How can a small helical protein hold on to a mostly helical surface where charged, polar and greasy side chains lie side by side? Covering nonpolar atoms is generally favorable, but covering a charge is costly unless it finds a partner. The target here is a DNA starvation/stationary phase protection protein from a Calditrichota bacterium, and the binder has 64 residues in two helices.

Target sequence: MELKTLDTLHEDTTYTQNVSDKMNGLLASFTVYYQNLRGLHWNISGPAFFQLHLQFETLYNRAAVAIDDIAERILAVNGKPLHTLEDYLQQSVIPQTRNVSDDQEAALTVANNIRLLVQAEKEILHAATEHKDDGTADLMTRLIHEQEKDHWMMRAYLGQ

Starting binder: SRERRKREVLLEMAKDGLDDSKYLVEYYGRKAKRDPYYAEAYRQQVELYERKARQREELVRELA

Predicted structure:
């Protein structure tokens, strides 16, 4: 038996190209979100400083795990994950955050970033479900569940 | 009151962060046992997240 060319578990190449492109957009966006959170962690000031300082750290550590999970899922569906800062900035739907230290502005920034991420995750979830890609759908569902809670906490901090 | 609501939100954030830190302690602990080549790097992550968990435990206690 010759093993040089192994069959893949994902044979629909039109689907796998499409879903991996969408996940690369999510990967890029999550990476910008991660760095935005690190900036907020460093720069946060004002009321509830200590609590928000630790919360933004919690969020960027959570994002780092998600980034790895997304990149490895791209590989699992025979895609190629983006891996340069230039590509991340080019592909992200999340803009870089600059010089934010006010607690209200910081919480709003995070909530808006999460909304864009959840939107992208739902789009991928829909495509994966339609094509019975249970592994991608499972990952997206877990991210949505986690991030809707994160978004809710930011809204609650803002009194909304 | 608004002050009570804000304190409750901050407490929930701290509890969520504590749970996250405890998960990562266990996650990196398992990696350290399964990968002898990188075990020391993973143990350093365990120690890091143990410290982060203690920070959040203190915050939970103060806000509770």
């Amino acid at each position: 038996m010759e093993l040089k060319t192994l069959d893949t578990l994902h044979e629909d190449t039109t689907y796998t190209q499409n879903v991996s492109d969408k996940m690369n957009g999510l990967l890029a966006s999550f990476t910008v979100y991660y760095q935005n959170l690190r900036g907020l962690h460093w720069n946060i000031s004002g009321p509830a400083f200590f609590q928000l300082h630790l919360q933004f750290e919690t969020l960027y550590n959570r994002a780092a795990v998600a980034i790895d999970d997304i990149a490895e899922r791209i590989l699992a569906v025979n895609g190629k994950p983006l891996h340069t800062l230039e590509d991340y900035l080019q592909q992200s739907v999340i803009p870089q955050t600059r010089n934010v230290s006010d607690d209200q502005e910081a919480a709003l920034t995070v909530a808006n970033n999460i909304r864009l991420l959840v939107q992208a995750e739902k789009e991928i979830l829909h495509a994966a479900t339609e094509h019975k890609d249970d592994g991608t759908a499972d990952l997206m569902t877990r991210l949505i569940h986690e991030q809707e809670k994160d978004h809710w906490m930011m809204r609650a901090y803002l009194g909304q | 009151s608004r002050e009570r609501r804000k304190r409750e939100v901050l407490l929930e954030m701290a509890k969520d962060g504590l749970d996250d830190s405890k998960y990562l302690v266990e996650y990196y602990g398992r990696k350290a046992k399964r990968d002898p080549y990188y075990a020391e790097a993973y143990r350093q992550q365990v120690e890091l997240y143990e410290r982060k968990a203690r920070q959040r435990e203190e915050l939970v206690r103060e806000l509770a």

All structures and outcomes here come from computation, and no affinity has been measured. Each round mutates the parent, meaning the best design so far. Mutations always belong to the binder, and target residues are marked as such. The first parent, the starting design, has no reliably modelled position on the target.

## Round 1: M13Q, D16N, D20R

In the first helix, M13Q adds polarity, D16N removes a charge and D20R reverses another. None of the old residues has a known partner. Does a less acidic helix help?

Result: The variant underperforms in silico. Its placement is also uncertain, so contacts offer no explanation.

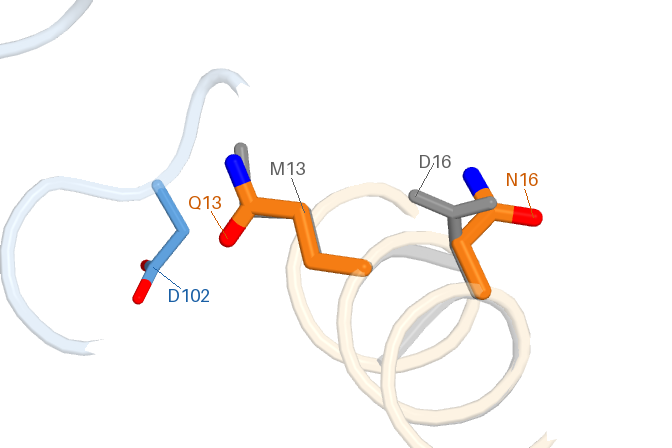
M13Q and D16N with target D102, the old binder laid onto the new pose; in close-ups, old side chains are gray, new ones orange and target residues blue. In every panel, a dashed line is a polar contact in that particular model; a bond that most other predictions lack is treated as absent in the text.

## Round 2: D16E

D16E keeps the negative charge and extends it by one carbon. What does the extra reach do?

Result: Predicted binding is reduced. Neither design docks convincingly, leaving the cause unknown.

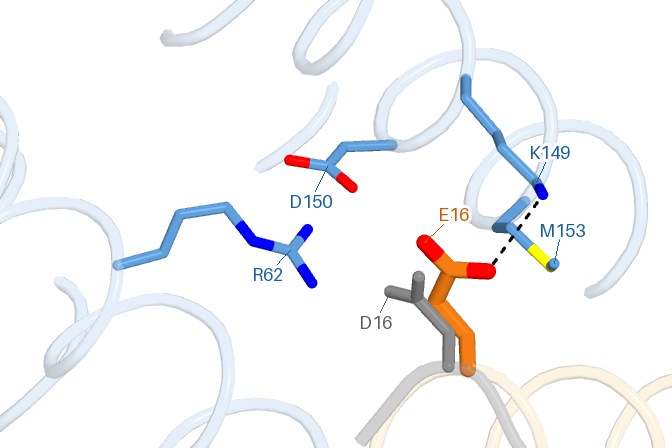
D16E with target R62, K149, D150 and M153.

## Round 3: M13A, L24F, L59M

M13A shortens a side chain and L24F adds a ring in the first helix, while L59M adds flexibility in the second. How does this reshuffling of nonpolar bulk fare?

Result: It underperforms the parent in silico, with no dependable interface to show why.

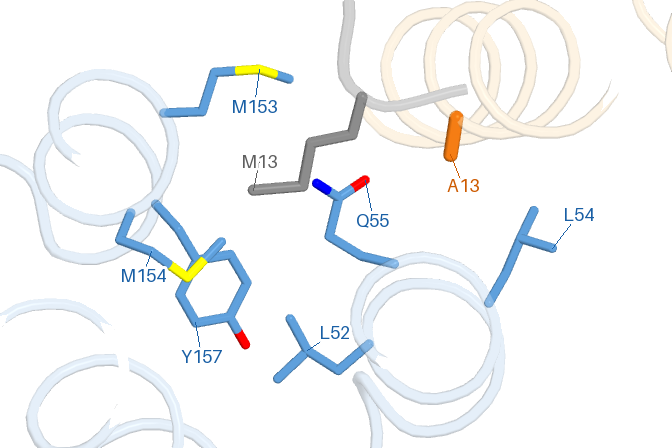
M13A with target L52, L54, Q55, M153, M154 and Y157.

## Round 4: K6E, K52E, Q55L

K6E and K52E turn a lysine in each helix into an acid, and Q55L replaces an amide with hydrocarbon. Is a more negative binder favored?

Result: Predicted binding falls. The complex remains unresolved, and no single mutation can be blamed.

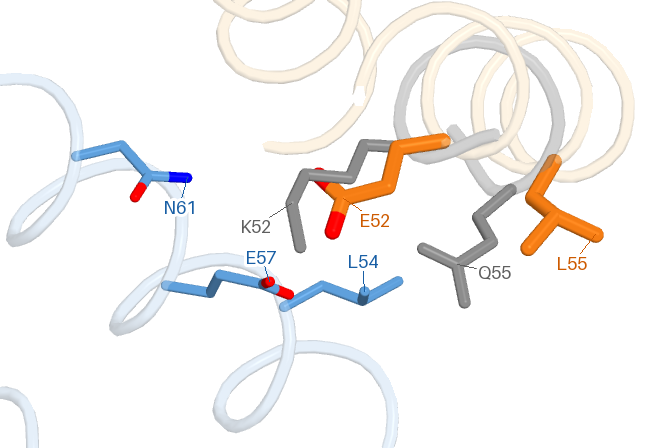
K52E and Q55L with target L54, E57 and N61.

## Round 5: K6Y, D20E, L59T

K6Y trades a charge for a ring, D20E lengthens an acid, and L59T introduces a small polar group. What is the net effect?

Result: The trio underperforms in silico, again without trustworthy contacts to interpret.

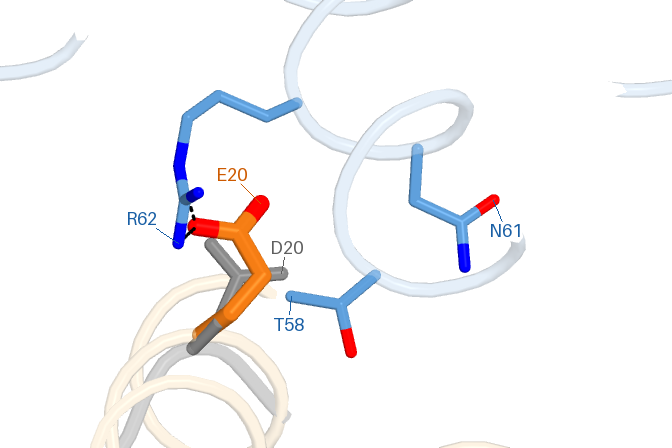
D20E with target T58, N61 and R62.

## Round 6: E12R

E12R swaps a negative charge for a positive one in the first helix. How does the prediction respond?

Result: Predicted binding is reduced, for reasons the uncertain structures cannot reveal.

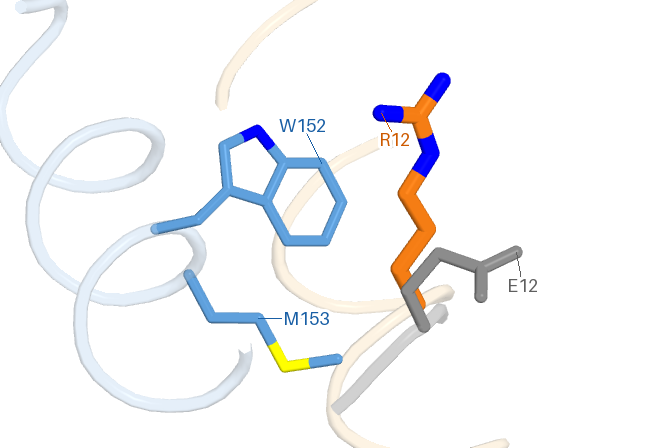
E12R with target W152 and M153.

## Round 7: L59Q

L59Q replaces a leucine in the second helix with a polar residue of similar size. Does polarity suit this position?

Result: The parent stays ahead in silico. Lost nonpolar surface could be responsible, but neither model is firm enough to tell.

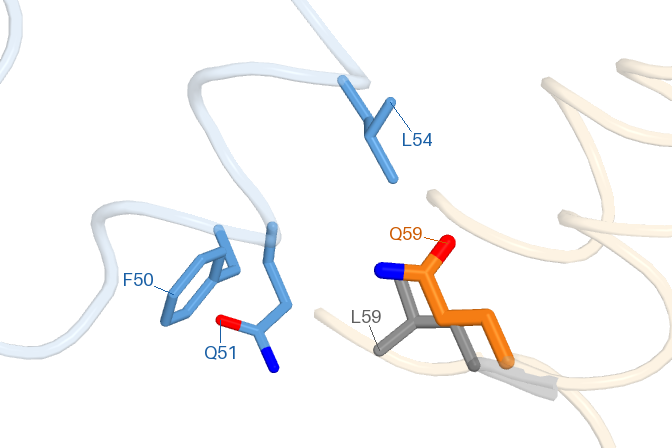
L59Q with target F50, Q51 and L54.

## Round 8: R56T

R56T exchanges a long cation in the second helix for a short, branched residue. What follows?

Result: Predicted binding drops, and the starting design remains the parent. Threonine has less reach and suits helices less well, though no reliable contacts support either explanation.

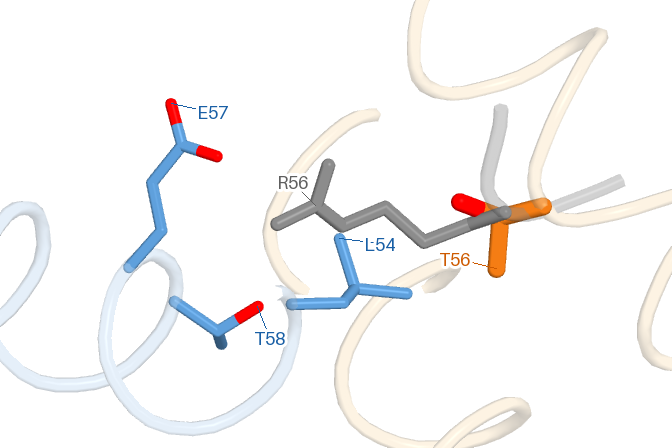
R56T with target L54, E57 and T58.

## Round 9: K6R, L24V, Y49F

K6R keeps a positive charge, L24V trims a nonpolar side chain, and Y49F removes a hydroxyl in the second helix. The old residues have no established contacts. Can conservative mutations make a difference?

Result: Predicted binding is improved, and all three are carried forward. The binder now takes a defined position, with its R6 against target Y157 and its F49 against target N61; its V24 makes no lasting contact. The new packing may help seat both helices, but the credit cannot be divided.

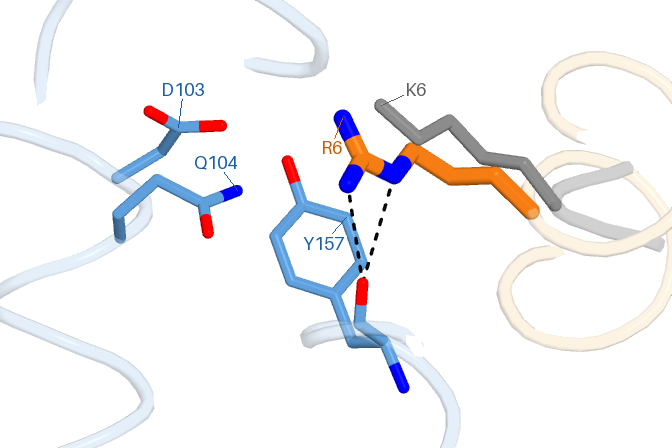
K6R with target D103, Q104 and Y157.

## Round 10: L10F, E12A, Y27R

In the first helix, L10 rests against target A48, Q51 and Y157, E12 grazes target M153, and Y27 has no consistent partner. What happens with L10F, E12A and Y27R together?

Result: The variant outperforms in silico and becomes the parent. Binder F10 and A12 keep their predecessors' contacts, while R27 lies against target V65 and forms salt bridges with target D68 and D69. Elsewhere, binder D20 gains contact with target T58, binder M13 loses target M153 and M154, and binder L59 loses target Q51. The salt bridges are a plausible source of the gain, though this round does not isolate them.

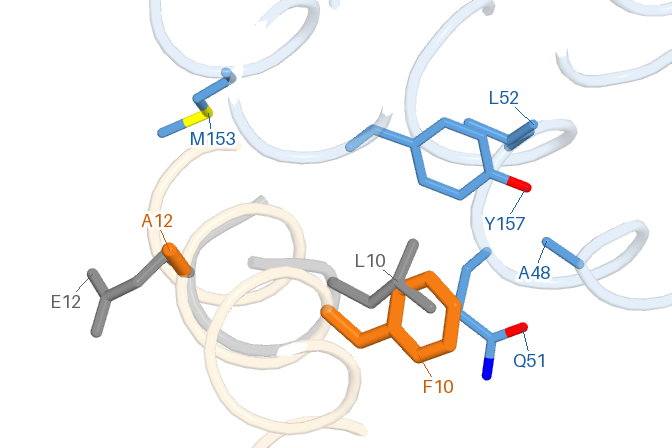
L10F and E12A with target A48, Q51, L52, M153 and Y157.

## Round 11: R27F

Binder R27 touches target V65 and pairs with target D68 and D69. Can the ring introduced by R27F serve in its place?

Result: Predicted binding is greatly reduced. Binder F27 holds no stable contact, although binder M13 regains target M153. Since tyrosine also found no partner here, the acidic pair probably calls for a positive charge rather than aromatic bulk.

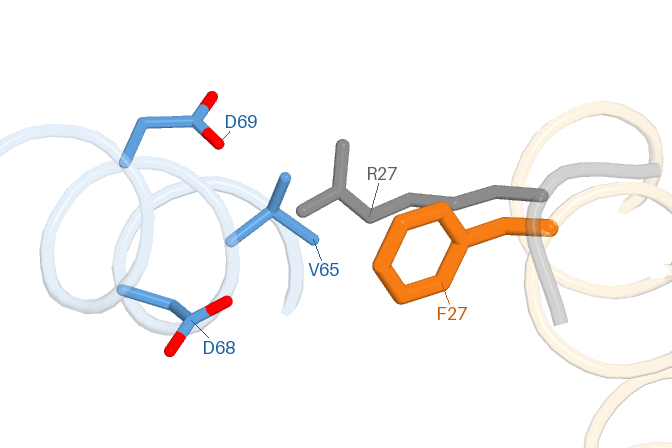
R27F with target V65, D68 and D69.

## Round 12: A12E, D16F, G17N

Binder A12 and G17 only brush target M153 and T58, respectively. Binder D16 hydrogen-bonds to target Q55, forms salt bridges with target R62 and K149, and touches target M153, but sits near the like charge of target D150. How do A12E, D16F and G17N fare?

Result: They underperform by a wide margin in silico, and the binder's placement becomes uncertain. Losing the aspartate's polar network is one possible cause, and crowding at position 17 is another.

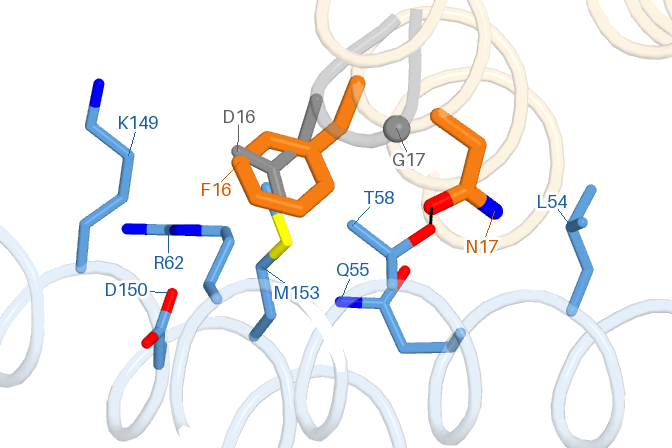
D16F and G17N with target Q55, T58, R62, K149, D150 and M153.

## Round 13: A12Y, G17Y, R27L

A12Y and G17Y put large rings where the binder lightly meets target M153 and T58. R27L replaces the arginine paired with target D68 and D69. Is added nonpolar surface worth that charge?

Result: Predicted binding falls steeply, and no reliable docking survives. Given round 11, losing arginine could be enough, so the tyrosines cannot be judged separately.

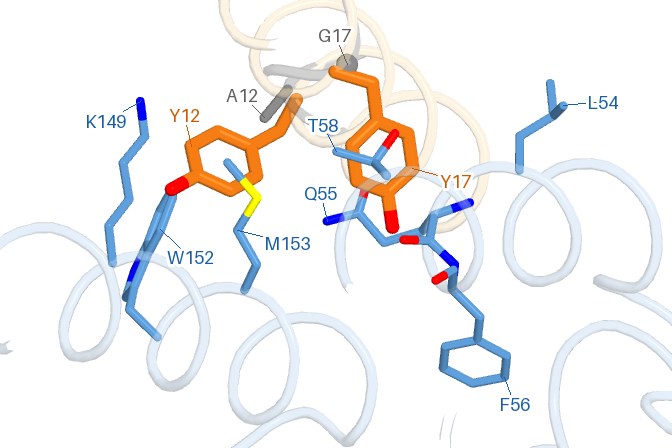
G17Y and A12Y with target L54, Q55, T58, W152 and M153, the variant laid onto the parent's pose.

## Round 14: K52H

In the second helix, K52 lies along target E57 and forms a salt bridge with it. Can histidine do the same job in K52H?

Result: The variant greatly underperforms in silico and loses its defined position. Histidine is shorter and mostly uncharged at neutral pH, so it probably cannot maintain the pairing.

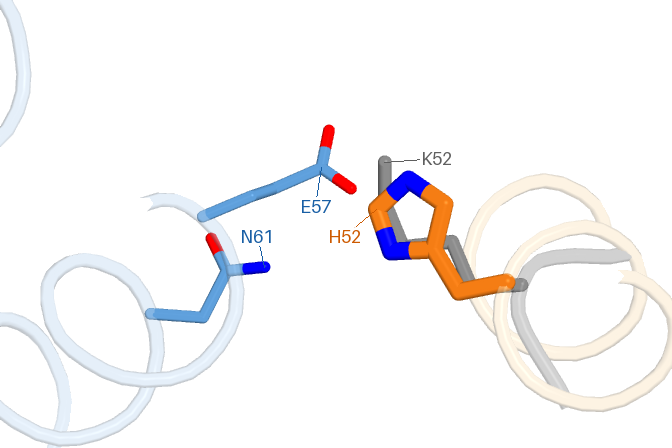
K52H with target E57 and N61.

## Round 15: M13F

Binder M13 rests against target Q55. What comes of M13F, which replaces a flexible chain with a rigid ring?

Result: Predicted binding is improved, and F13 joins the parent. It keeps target Q55 and adds target L52, M153, M154 and Y157. Filling this largely nonpolar hollow apparently outweighs the loss of the salt bridge between binder D16 and target K149.

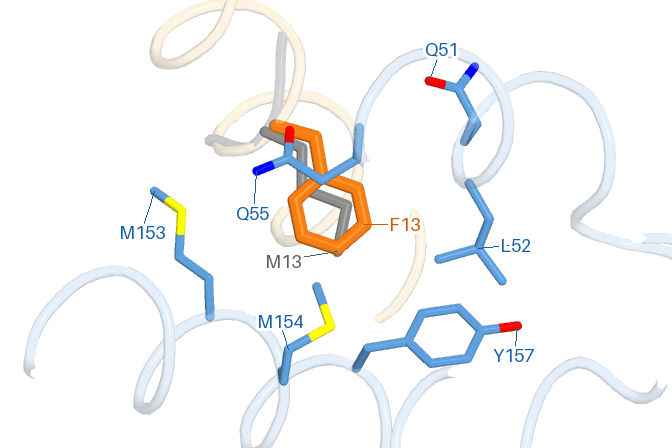
M13F with target Q51, L52, Q55, M153, M154 and Y157.

## Round 16: F13Y, F49I, Q55S

Binder F13 fills that hollow, binder F49 meets target N61, and binder Q55 leans on target L54. F13Y adds a hydroxyl, F49I removes a ring and Q55S shortens a side chain. How does the interface respond?

Result: A large reduction in predicted binding follows, with no credible complex. Burying a hydroxyl may be costly, as may thinning the second helix's packing, but the effects are inseparable.

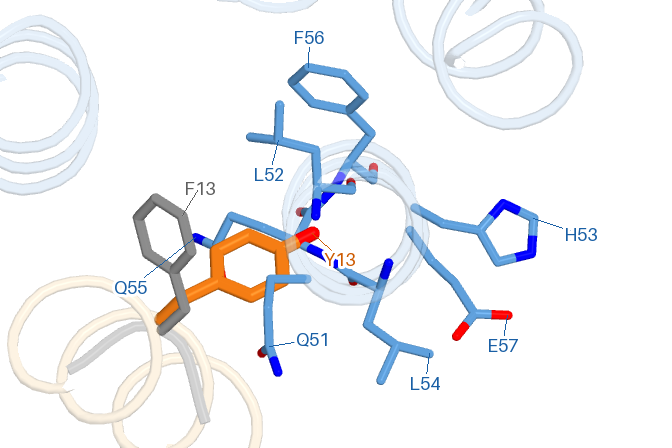
F13Y with target Q51, L52, L54 and Q55, the variant laid onto the parent's pose.

## Round 17: D20L

Binder D20 touches target T58 and forms a salt bridge with target R62. Is D20L, which trades charge for hydrocarbon, a good exchange?

Result: Leucine outperforms aspartate in silico and is kept. It nestles against target T58, N61 and R62. Polar side chains also offer carbon surfaces, and covering these may be worth more than the salt bridge, especially as binder D16 still pairs with target R62. Leucine also favors helices more than aspartate does.

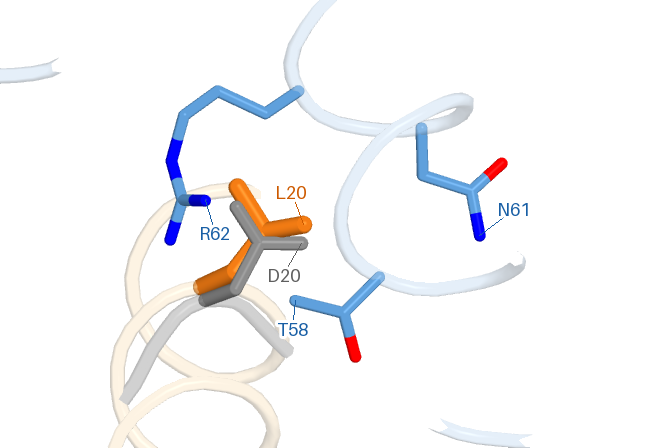
D20L with target T58, N61 and R62.

## Round 18: V9I

In the first helix, V9 sits against target A156 and Y157. What does the extra carbon of V9I contribute?

Result: Predicted binding is essentially unchanged, and the parent keeps valine. Isoleucine touches the same residues, suggesting that the added carbon finds little to cover.

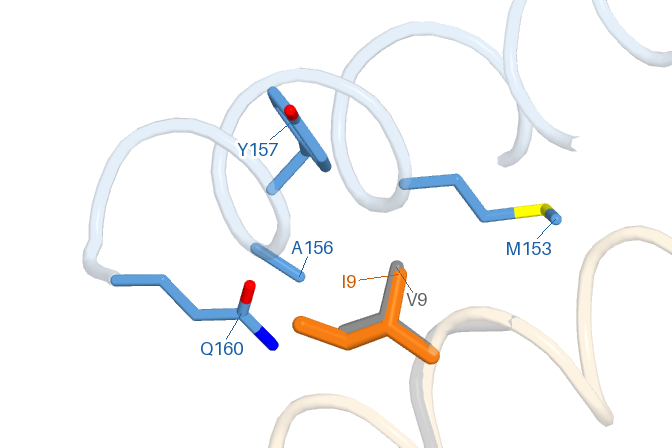
V9I with target M153, A156, Y157 and Q160.

## Round 19: V9I, D16N, R56Q

V9I, beside target A156 and Y157, now accompanies D16N and R56Q. Binder D16 bonds to target Q55 and R62 and touches target M153, close to target D150. Binder R56 lies along target L54, hydrogen-bonds to its backbone and to target T58, and pairs with target E57. What does neutralizing both charges do?

Result: The variant underperforms in silico. Binder N16 hydrogen-bonds to target R62 and D150 and keeps target M153, but Q56 merely skims target T58, and I9 loses target Y157. Binder Q55 and L59 let go of target L54 and F50, while binder R5, A12 and F13 gain contacts with target A156, W152 and Q51, respectively. Because V9I alone makes little difference, the lost salt bridges and looser second helix are the likelier causes.

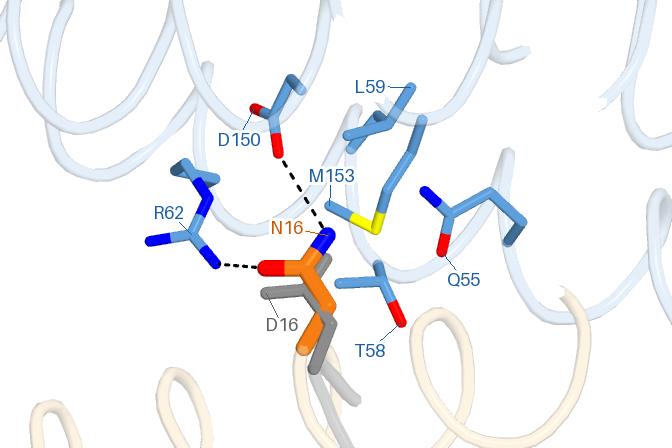
D16N with target Q55, T58, R62, D150 and M153.

## What this target wants

The best design comes from round 17 and carries K6R, L10F, E12A, M13F, D20L, L24V, Y27R and Y49F. It far outperforms the start in silico, and its interface is modelled with confidence.

Final binder: SRERRRREVFLAFAKDGLDLSKYVVERYGRKAKRDPYYAEAYRQQVELFERKARQREELVRELA

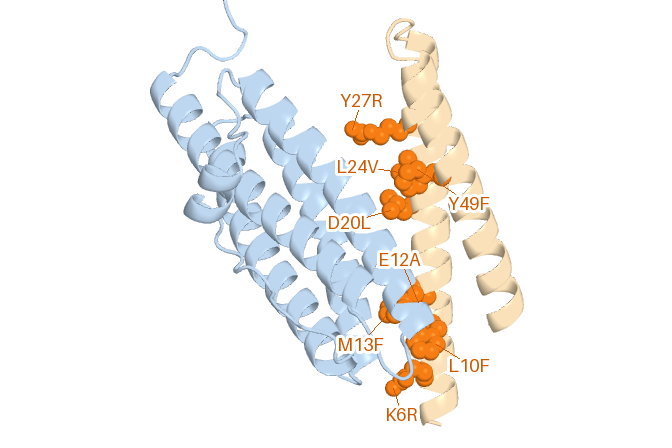
The final complex, with the target pale blue, the binder pale orange and side chains that differ from the start as orange spheres.

The predictions favor a nonpolar stretch on the binder's first helix: phenylalanine at 13 among target L52, M153, M154 and Y157, and leucine at 20 across target T58, N61 and R62. Either valine or isoleucine serves at 9. Binder F10, F49, Q55 and L59 supply further packing, though their individual worth is less certain.

They also favor long positive side chains facing the target's acids: binder R27 for target D68 and D69, binder K52 for target E57, and probably binder R56 for target E57 and its neighbors. Binder D16, paired with target R62, has not been bettered.

The clearest things to avoid, by these predictions, are phenylalanine at 27 and histidine at 52, each replacing a salt-bridging cation. Tyrosine at 13 and larger residues at 17 are suspect, but appear only alongside other mutations.